Researcher: The target is cell division protein ZapA from Spirochaetales: MGKLKIEMLGTSFTIQANEDNEYLEKLLGYYKRITDDVNKIDSIKNPLQTAILSGIMICDELYKEKQAKVAMENGEYVPVENDMDTLEIERRTQNMIDKIDKVL

The starting minibinder is: SLSEAERQRLLREGGRAHEATARELNEKARSTSSLREQRLYIRALVLGEEVRATFTARMRQAKTPRQAAAIMMYFMQALELLRSL

In silico complex, binder last:
């Protein structure tokens, strides 16, 4: 029985689950990263709105992963929705940061 | 050697370019009907802040006009990448 203390978005509480502590911490870490991003939307300043939109974004990703999995199991082509996905934009931007750092 | 006046001009120019890019990305994030695109634009805003922080730090440390020009060039390329989304 794992325990997770959650401290975020102006609240603090503990949950228990039939998962180990390491797994629960990974889930919290992932969720915190999403809420940190959503907090940067200039029109969203309410912690409740942040939590709700973050949840909807996770649901959207999950649903799309389920659709892609079904399509692949059926032997169908699963097109890349955007050539510049989140991972690629991070990689290319970090490359530019590294180049700036190395000028000196 | 790089003059302090030219350094400050480049810092201001970079600041304005970053602010314009952030404004564009915020508008795209607000106007898109795609949740995936909204997440992408938000991530781009985060990355823009990171590259701006690096630009500012290294421009303050630049010693020659050639170094300052290279820093500005890479910074503007990063902003153009982010605006291309």
């Amino acid at each position: 029985m794992g325990k997770l203390k959650i401290e975020m978005l102006g609240t603090s509480f503990t949950i228990q689950a039939n998962e180990d502590n390491e797994y629960l911490e990974k889930l919290l870490g992932y969720y915190k990263r999403i809420t940190d991003d959503v907090n940067k939307i200039d029109s969203i300043k309410n912690p409740l709105q942040t939590a709700i939109l973050s949840g909807i974004m996770i649901c959207d990703e999950l649903y799309k992963e389920k659709q892609a999995k079904v399509a692949m199991e059926n032997g169908e082509y699963v097109p890349v929705e955007n050539d510049m996905d989140t991972l690629e934009i991070e990689r290319r931007t970090q490359n530019m940061i590294d180049k700036i750092d190395k000028v000196l | 050697s790089l003059s302090e006046a030219e350094r400050q001009r480049l810092l201001r120019e970079g600041g304005r370019a970053h602010e314009a890019t952030a404004r564009e990305l915020n508008e795209k994030a607000r106007s898109t009907s795609s949740l995936r695109e909204q997440r992408l634009y938000i991530r781009a805003l985060v990355l823009g802040e990171e590259v701006r922080a690096t630009f500012t730090a290294r421009m303050r440390q630049a010693k020659t006009p050639r170094q300052a020009a290279a820093i500005m060039m890479y910074f503007m390329q990063a902003l153009e990448l982010l605006r291309s989304l």

Modeller: All structures and binding outcomes here are predictions from modelled complexes, not measurements.

Researcher: Binder L35 touches target D60, and binder L47 touches target I89, E90 and T93. How would binding shift with L35→R and L47→Q?

Modeller: It is predicted to weaken sharply, with no reliable bound arrangement. Polar replacements probably sacrifice useful leucine packing, though either could be responsible.

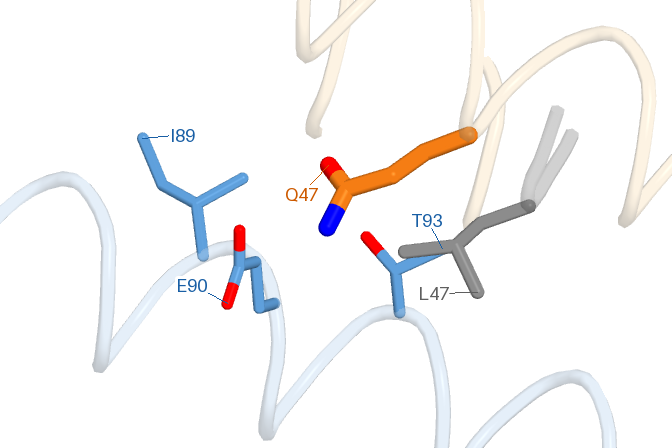
Binder L47→Q beside target I89, E90 and T93, with the old side chain gray, the new orange and target residues blue. These views use one predicted model apiece and draw its polar contacts as dashes; the description keeps to bonds found in a majority of the models.

Researcher: Binder N26 grazes target K40 and D42, A62 grazes L104, and L81 meets M84, I89 and R92. Would N26→S, A62→M and L81→W leave binding unaffected?

Modeller: No, predicted binding drops. W81 hydrogen-bonds to target T93, but binder R58 loses its salt bridge to target D101. The bulky ring may displace the binder.

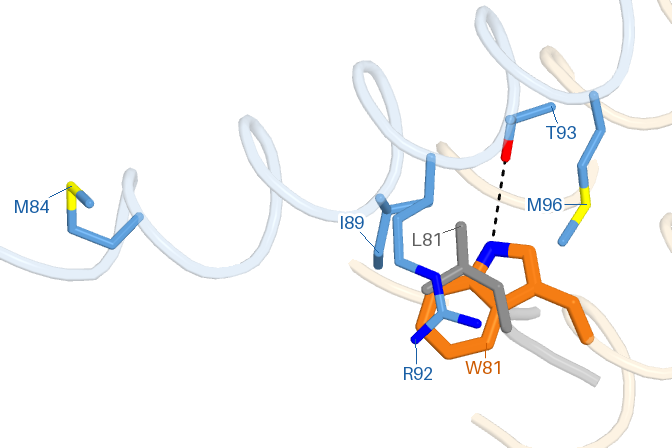
L81→W beside target I89, R92, T93 and M96.

Researcher: Binder R30 pairs with target D42, Q61 touches L104, and Y74 touches K99, I100 and V103. Should R30→Y, Q61→E and Y74→D increase affinity?

Modeller: No, a large decrease is expected, without a dependable pose. Placing aspartate's charge against a largely hydrophobic patch is one plausible cause.

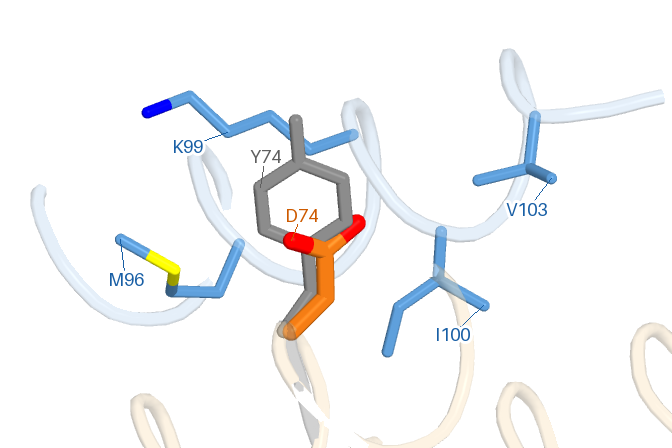
Y74→D overlaid on the earlier pose, near target K99, I100 and V103.

Researcher: Binder R43 forms salt bridges with target D37 and E90. Does a mutant combining R43→K with Y74→W outperform the starting design?

Modeller: No, predicted performance is on par. K43 loses both bridges, while W74 lies against target M96, I97 and I100, so losses and gains may cancel.

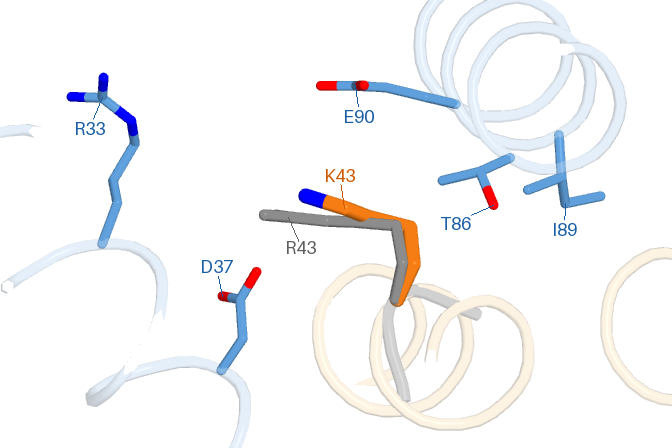
R43→K beside target D37, T86 and E90.

Researcher: Binder R39 touches target I34 and pairs with D37 and E61, I42 meets D37 and I41, and F55 grazes I100. Do R39→K, I42→A and F55→I leave binding intact?

Modeller: Yes, and predicted binding improves greatly, making this the working design. K39 keeps the E61 bridge, A42 keeps both neighbours, and I55 has no steady contact. The smaller alanine may let the binder settle closer, as its N26 now hydrogen-bonds to target D42's backbone, but no mutation is isolated.

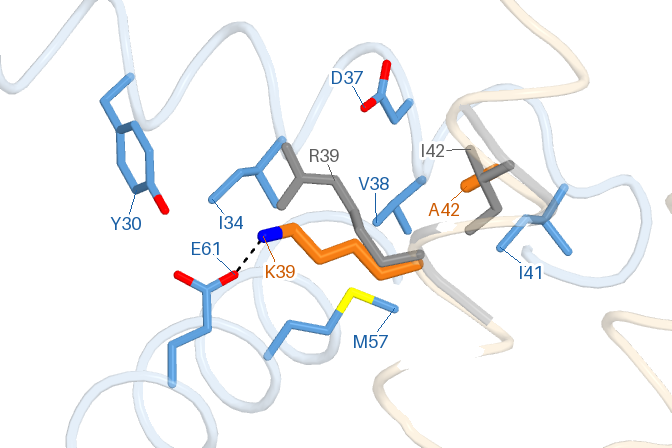
R39→K and I42→A beside target D37, I41, M57 and E61.

Researcher: Binder L35 now touches target I56 and D60, while L47 still meets I89, E90 and T93. What would L35→M and L47→Y do?

Modeller: Binding is predicted to weaken greatly. Y47 hydrogen-bonds to E90 but leaves T93, and binder R43 loses its E90 bridge. The ring may fit poorly here.

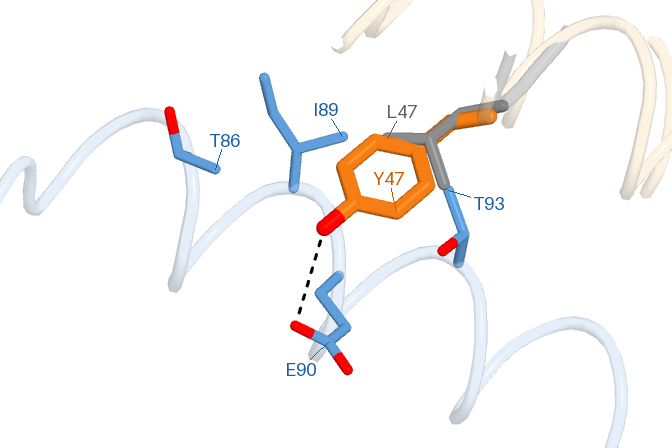
L47→Y beside target I89, E90 and T93.

Researcher: Binder V46 rests against target D37 and K40, and Q61 against L104. Is binding unaffected by V46→I and Q61→E?

Modeller: No, a steep drop is predicted. I46 adds target D36 and binder E61 retains L104, while some packing disappears elsewhere. These contacts don't explain so large a loss.

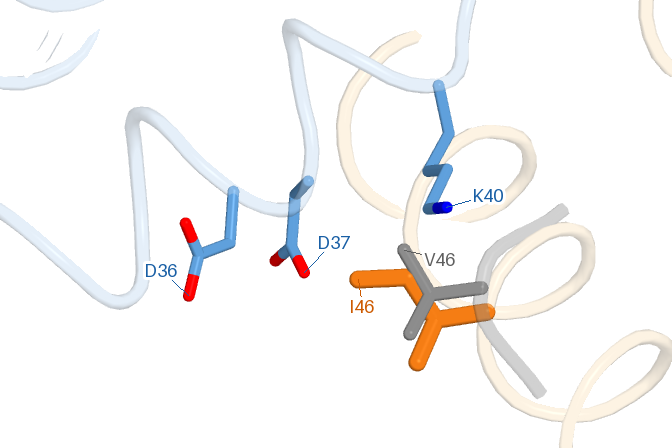
V46→I beside target D36, D37 and K40.

Researcher: Binder R30 contacts target D42 and S43, and L85 touches I89. Are R30→Q and L85→A expected to raise affinity?

Modeller: No, essentially no change is expected. The D42 salt bridge disappears and A85 only brushes I89, suggesting both original contacts are dispensable.

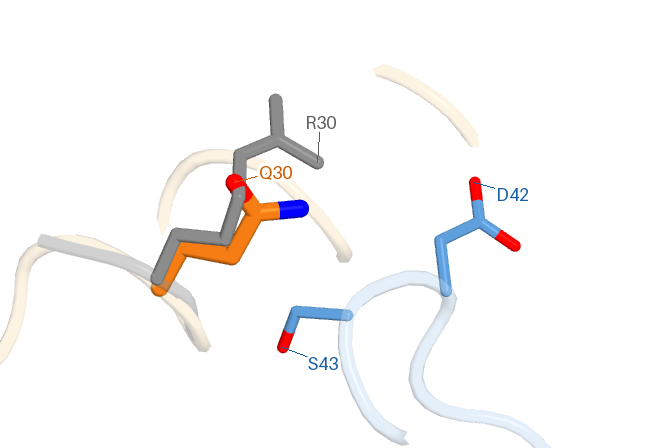
R30→Q beside target D42 and S43.

Researcher: With binder A62 skimming target L104 and L85 on I89, does the A62→Q, L85→W mutant beat the working design?

Modeller: No, they are predicted to be level. W85 adds target D85 and E88, but extra contact at the binder's tip apparently contributes little.

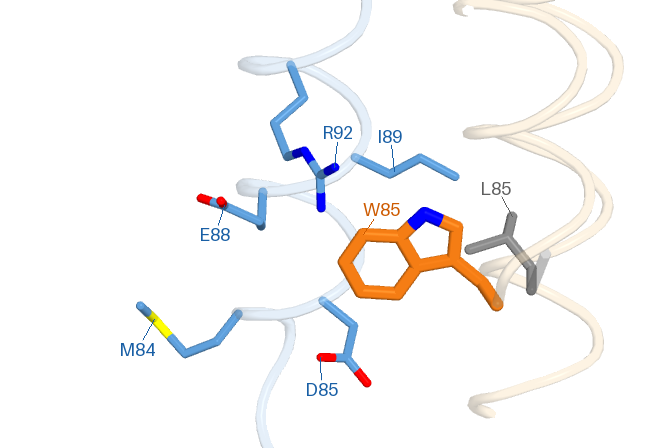
L85→W beside target D85, E88 and I89.

Researcher: Binder N26 bonds to target D42's backbone, K39 contacts M57 and E61, and V51 touches I97. Do N26→S, K39→R and V51→L preserve binding?

Modeller: No, they impair predicted binding. R39 regains the bridge to target D37 and L51 adds T93, but S26 loses steady contact. Serine may be too short to hold the backbone bond in this design.

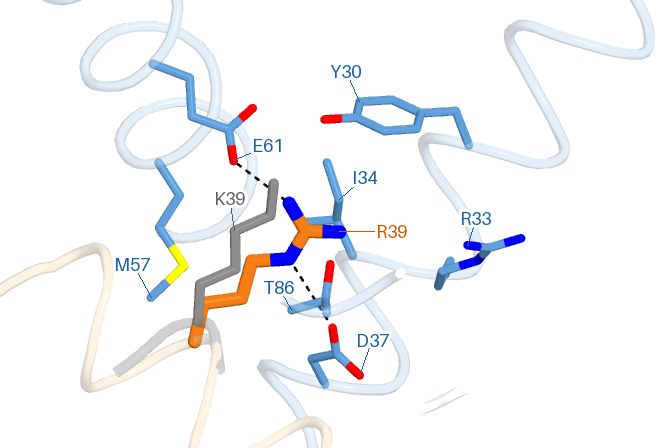
K39→R beside target I34, D37, M57 and E61.

Researcher: Binder N26 holds target D42, T54 touches I97 and I100, and Y74 covers K99, I100 and V103. How would binding respond to N26→Y, T54→V and Y74→D?

Modeller: It is predicted to fall steeply, with no convincing complex. Both mutants carrying D74 fare this way, which suggests the ring matters, although each includes other mutations.

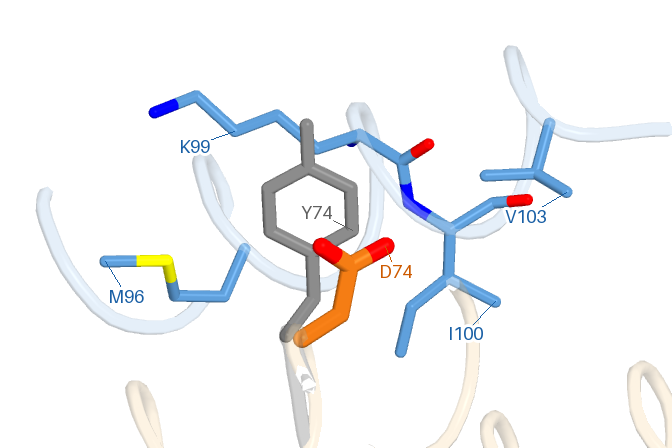
Y74→D overlaid on the earlier pose, near target M96, K99, I100 and V103.

Researcher: Binder R30 pairs with target D42, K39 with E61, and R43 with D37 and E90. Would R30→T, K39→V and R43→N leave binding unchanged?

Modeller: Yes, essentially unchanged in the prediction, despite losing those bridges. V39 nestles against target V38, I41 and M57, and N43 hydrogen-bonds to target K40 and the D37 backbone. These contacts probably compensate.

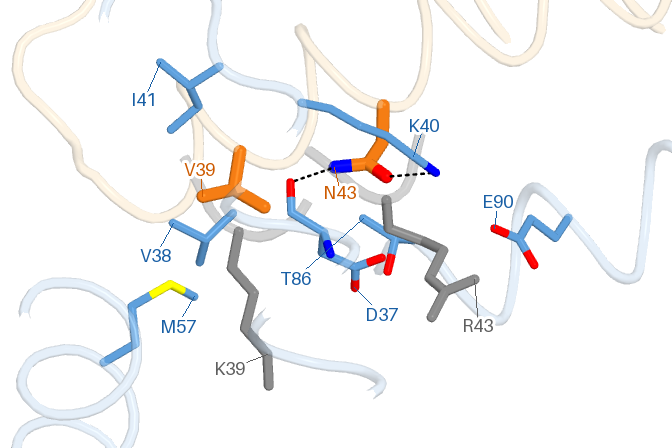
R43→N and K39→V beside target D37, V38, K40, I41 and M57.

Researcher: Binder R43 and L47 both touch target E90, and A78 touches M96. Should R43→K, L47→F and A78→F increase affinity?

Modeller: No, a decrease is expected. K43 loses E90, and target T93 meets binder F78 instead of position 47. The added rings may push the helices apart, since packing is also lost at binder T54, Q77 and L82.

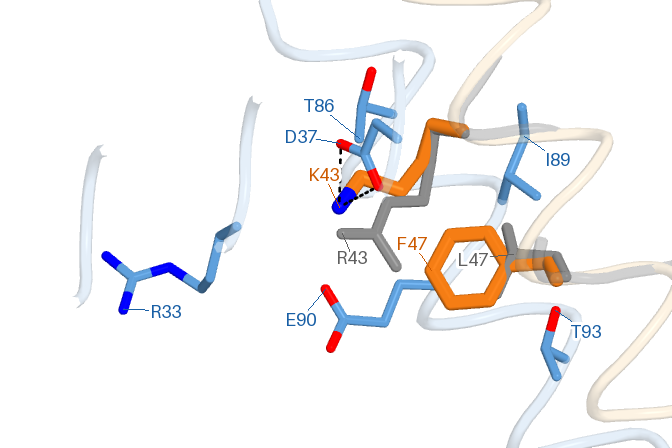
R43→K and L47→F beside target D37, I89, E90 and T93.

Researcher: Binder R43 bridges target D37 and E90 but sits near target R33, and binder Y74 touches K99, I100 and V103. Do R43→K and Y74→W, made on this background, outperform the working design?

Modeller: Yes, predicted binding improves, and this becomes the working design. K43 keeps both bridges without approaching R33, probably easing repulsion between positive charges, while W74 covers K99 and I100. The same pair makes no predicted difference in the starting design, so background matters.

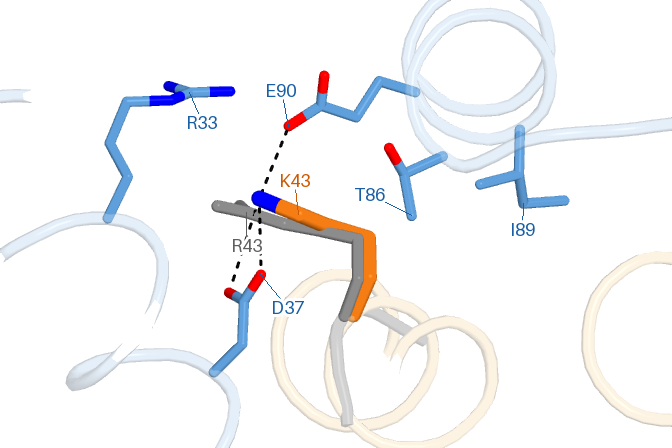
R43→K beside target R33, D37 and E90.

Researcher: Binder N26 bonds to target D42, and L45 lies against K40 and I41. Does binding hold up with N26→Y and L45→Y?

Modeller: No, predicted binding suffers badly, and no trustworthy pose emerges. There may be too little room for rings beside this target loop.

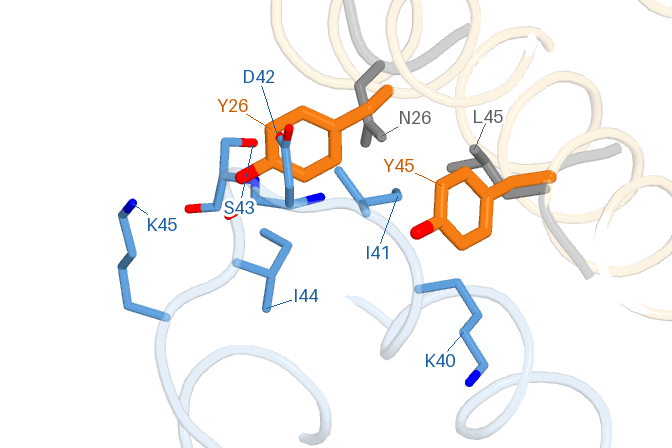
N26→Y and L45→Y overlaid on the earlier pose, near target K40, I41 and D42.

Researcher: Binder R58 pairs with target D101 and touches I100 and L104, while L82 touches I89. How would R58→N and L82→V shift binding?

Modeller: A large weakening is predicted, leaving the pose uncertain. Both side chains shorten, and asparagine cannot form the salt bridge, so lost reach and charge are plausible causes.

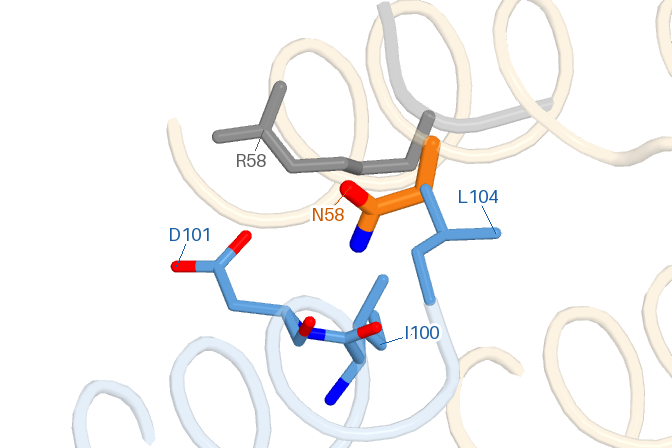
R58→N overlaid on the earlier pose, near target I100, D101 and L104.

Researcher: Binder L35 touches target I56 and D60, and Q38 touches M57. Would L35→P and Q38→K leave binding as it is?

Modeller: No, predicted binding drops sharply. P35 keeps only I56, and K38 leaves M57, merely brushing target I41 and L53. Proline may distort the helix, and lysine's charge may suit those hydrophobic neighbours poorly.

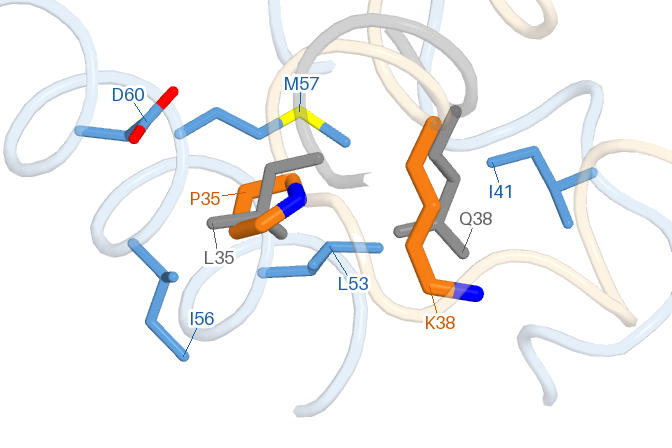
L35→P and Q38→K beside target I41, L53, I56, M57 and D60.

Researcher: Binder K39 contacts target M57 and E61, and V46 touches D37 and K40. Are K39→R and V46→L expected to increase affinity?

Modeller: Yes, an increase is expected, and both are kept. R39 bridges D37 and E61 and adds packing against target I34 and T86, while L46 meets target D36 and K40. Arginine's reach may help, but it also appears in an earlier weaker mutant, so it cannot take sole credit.

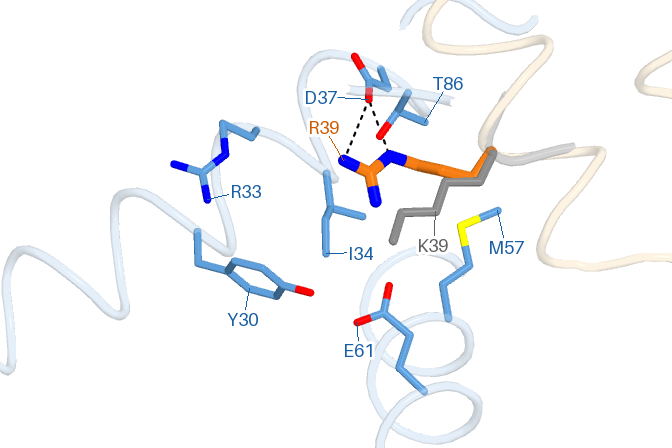
K39→R beside target I34, D37, M57, E61 and T86.

Researcher: Which design is best overall?

Modeller: That last mutant, predicted to bind far better than the start. It carries I42→A, R43→K, V46→L, F55→I and Y74→W, with position 39 back to arginine: SLSEAERQRLLREGGRAHEATARELNEKARSTSSLREQRLYAKALLLGEEVRATITARMRQAKTPRQAAAIMMWFMQALELLRSL

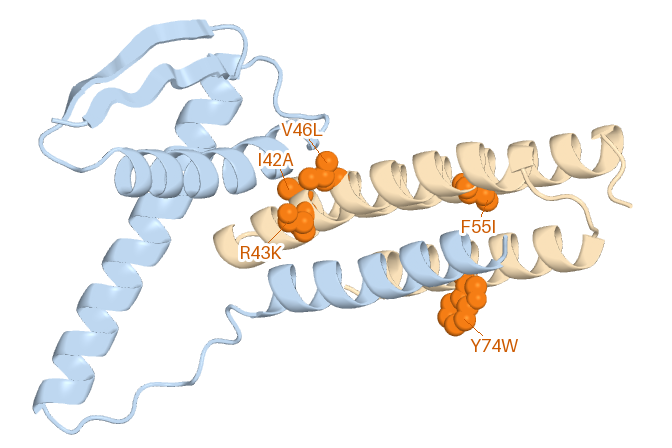
The final complex, with the target pale blue, the binder pale orange and side chains differing from the start as orange spheres.

Researcher: What does this target want from a binder?

Modeller: The predictions favor positive side chains on the binder's second helix facing ZapA's acidic residues: R39 for D37 and E61, K43 for D37 and E90, and R58 for D101. Packing and hydrogen bonds can apparently substitute at 39 and 43.

They also favor hydrophobic groups of the right size: binder L47 against target I89 and T93, an aromatic ring at binder 74 against target K99 and I100, and leucines at binder 35, 45 and 46. Near target I41 and D42, the preferred designs have a small A42 and a hydrogen-bonding N26. Binder positions 30 and 85 seem tolerant.

The changes to avoid in the binder appear to be rings at 26, 45 or 47, aspartate at 74, proline at 35 and shortening R58. Every mutant combines mutations, so each of these preferences remains an inference.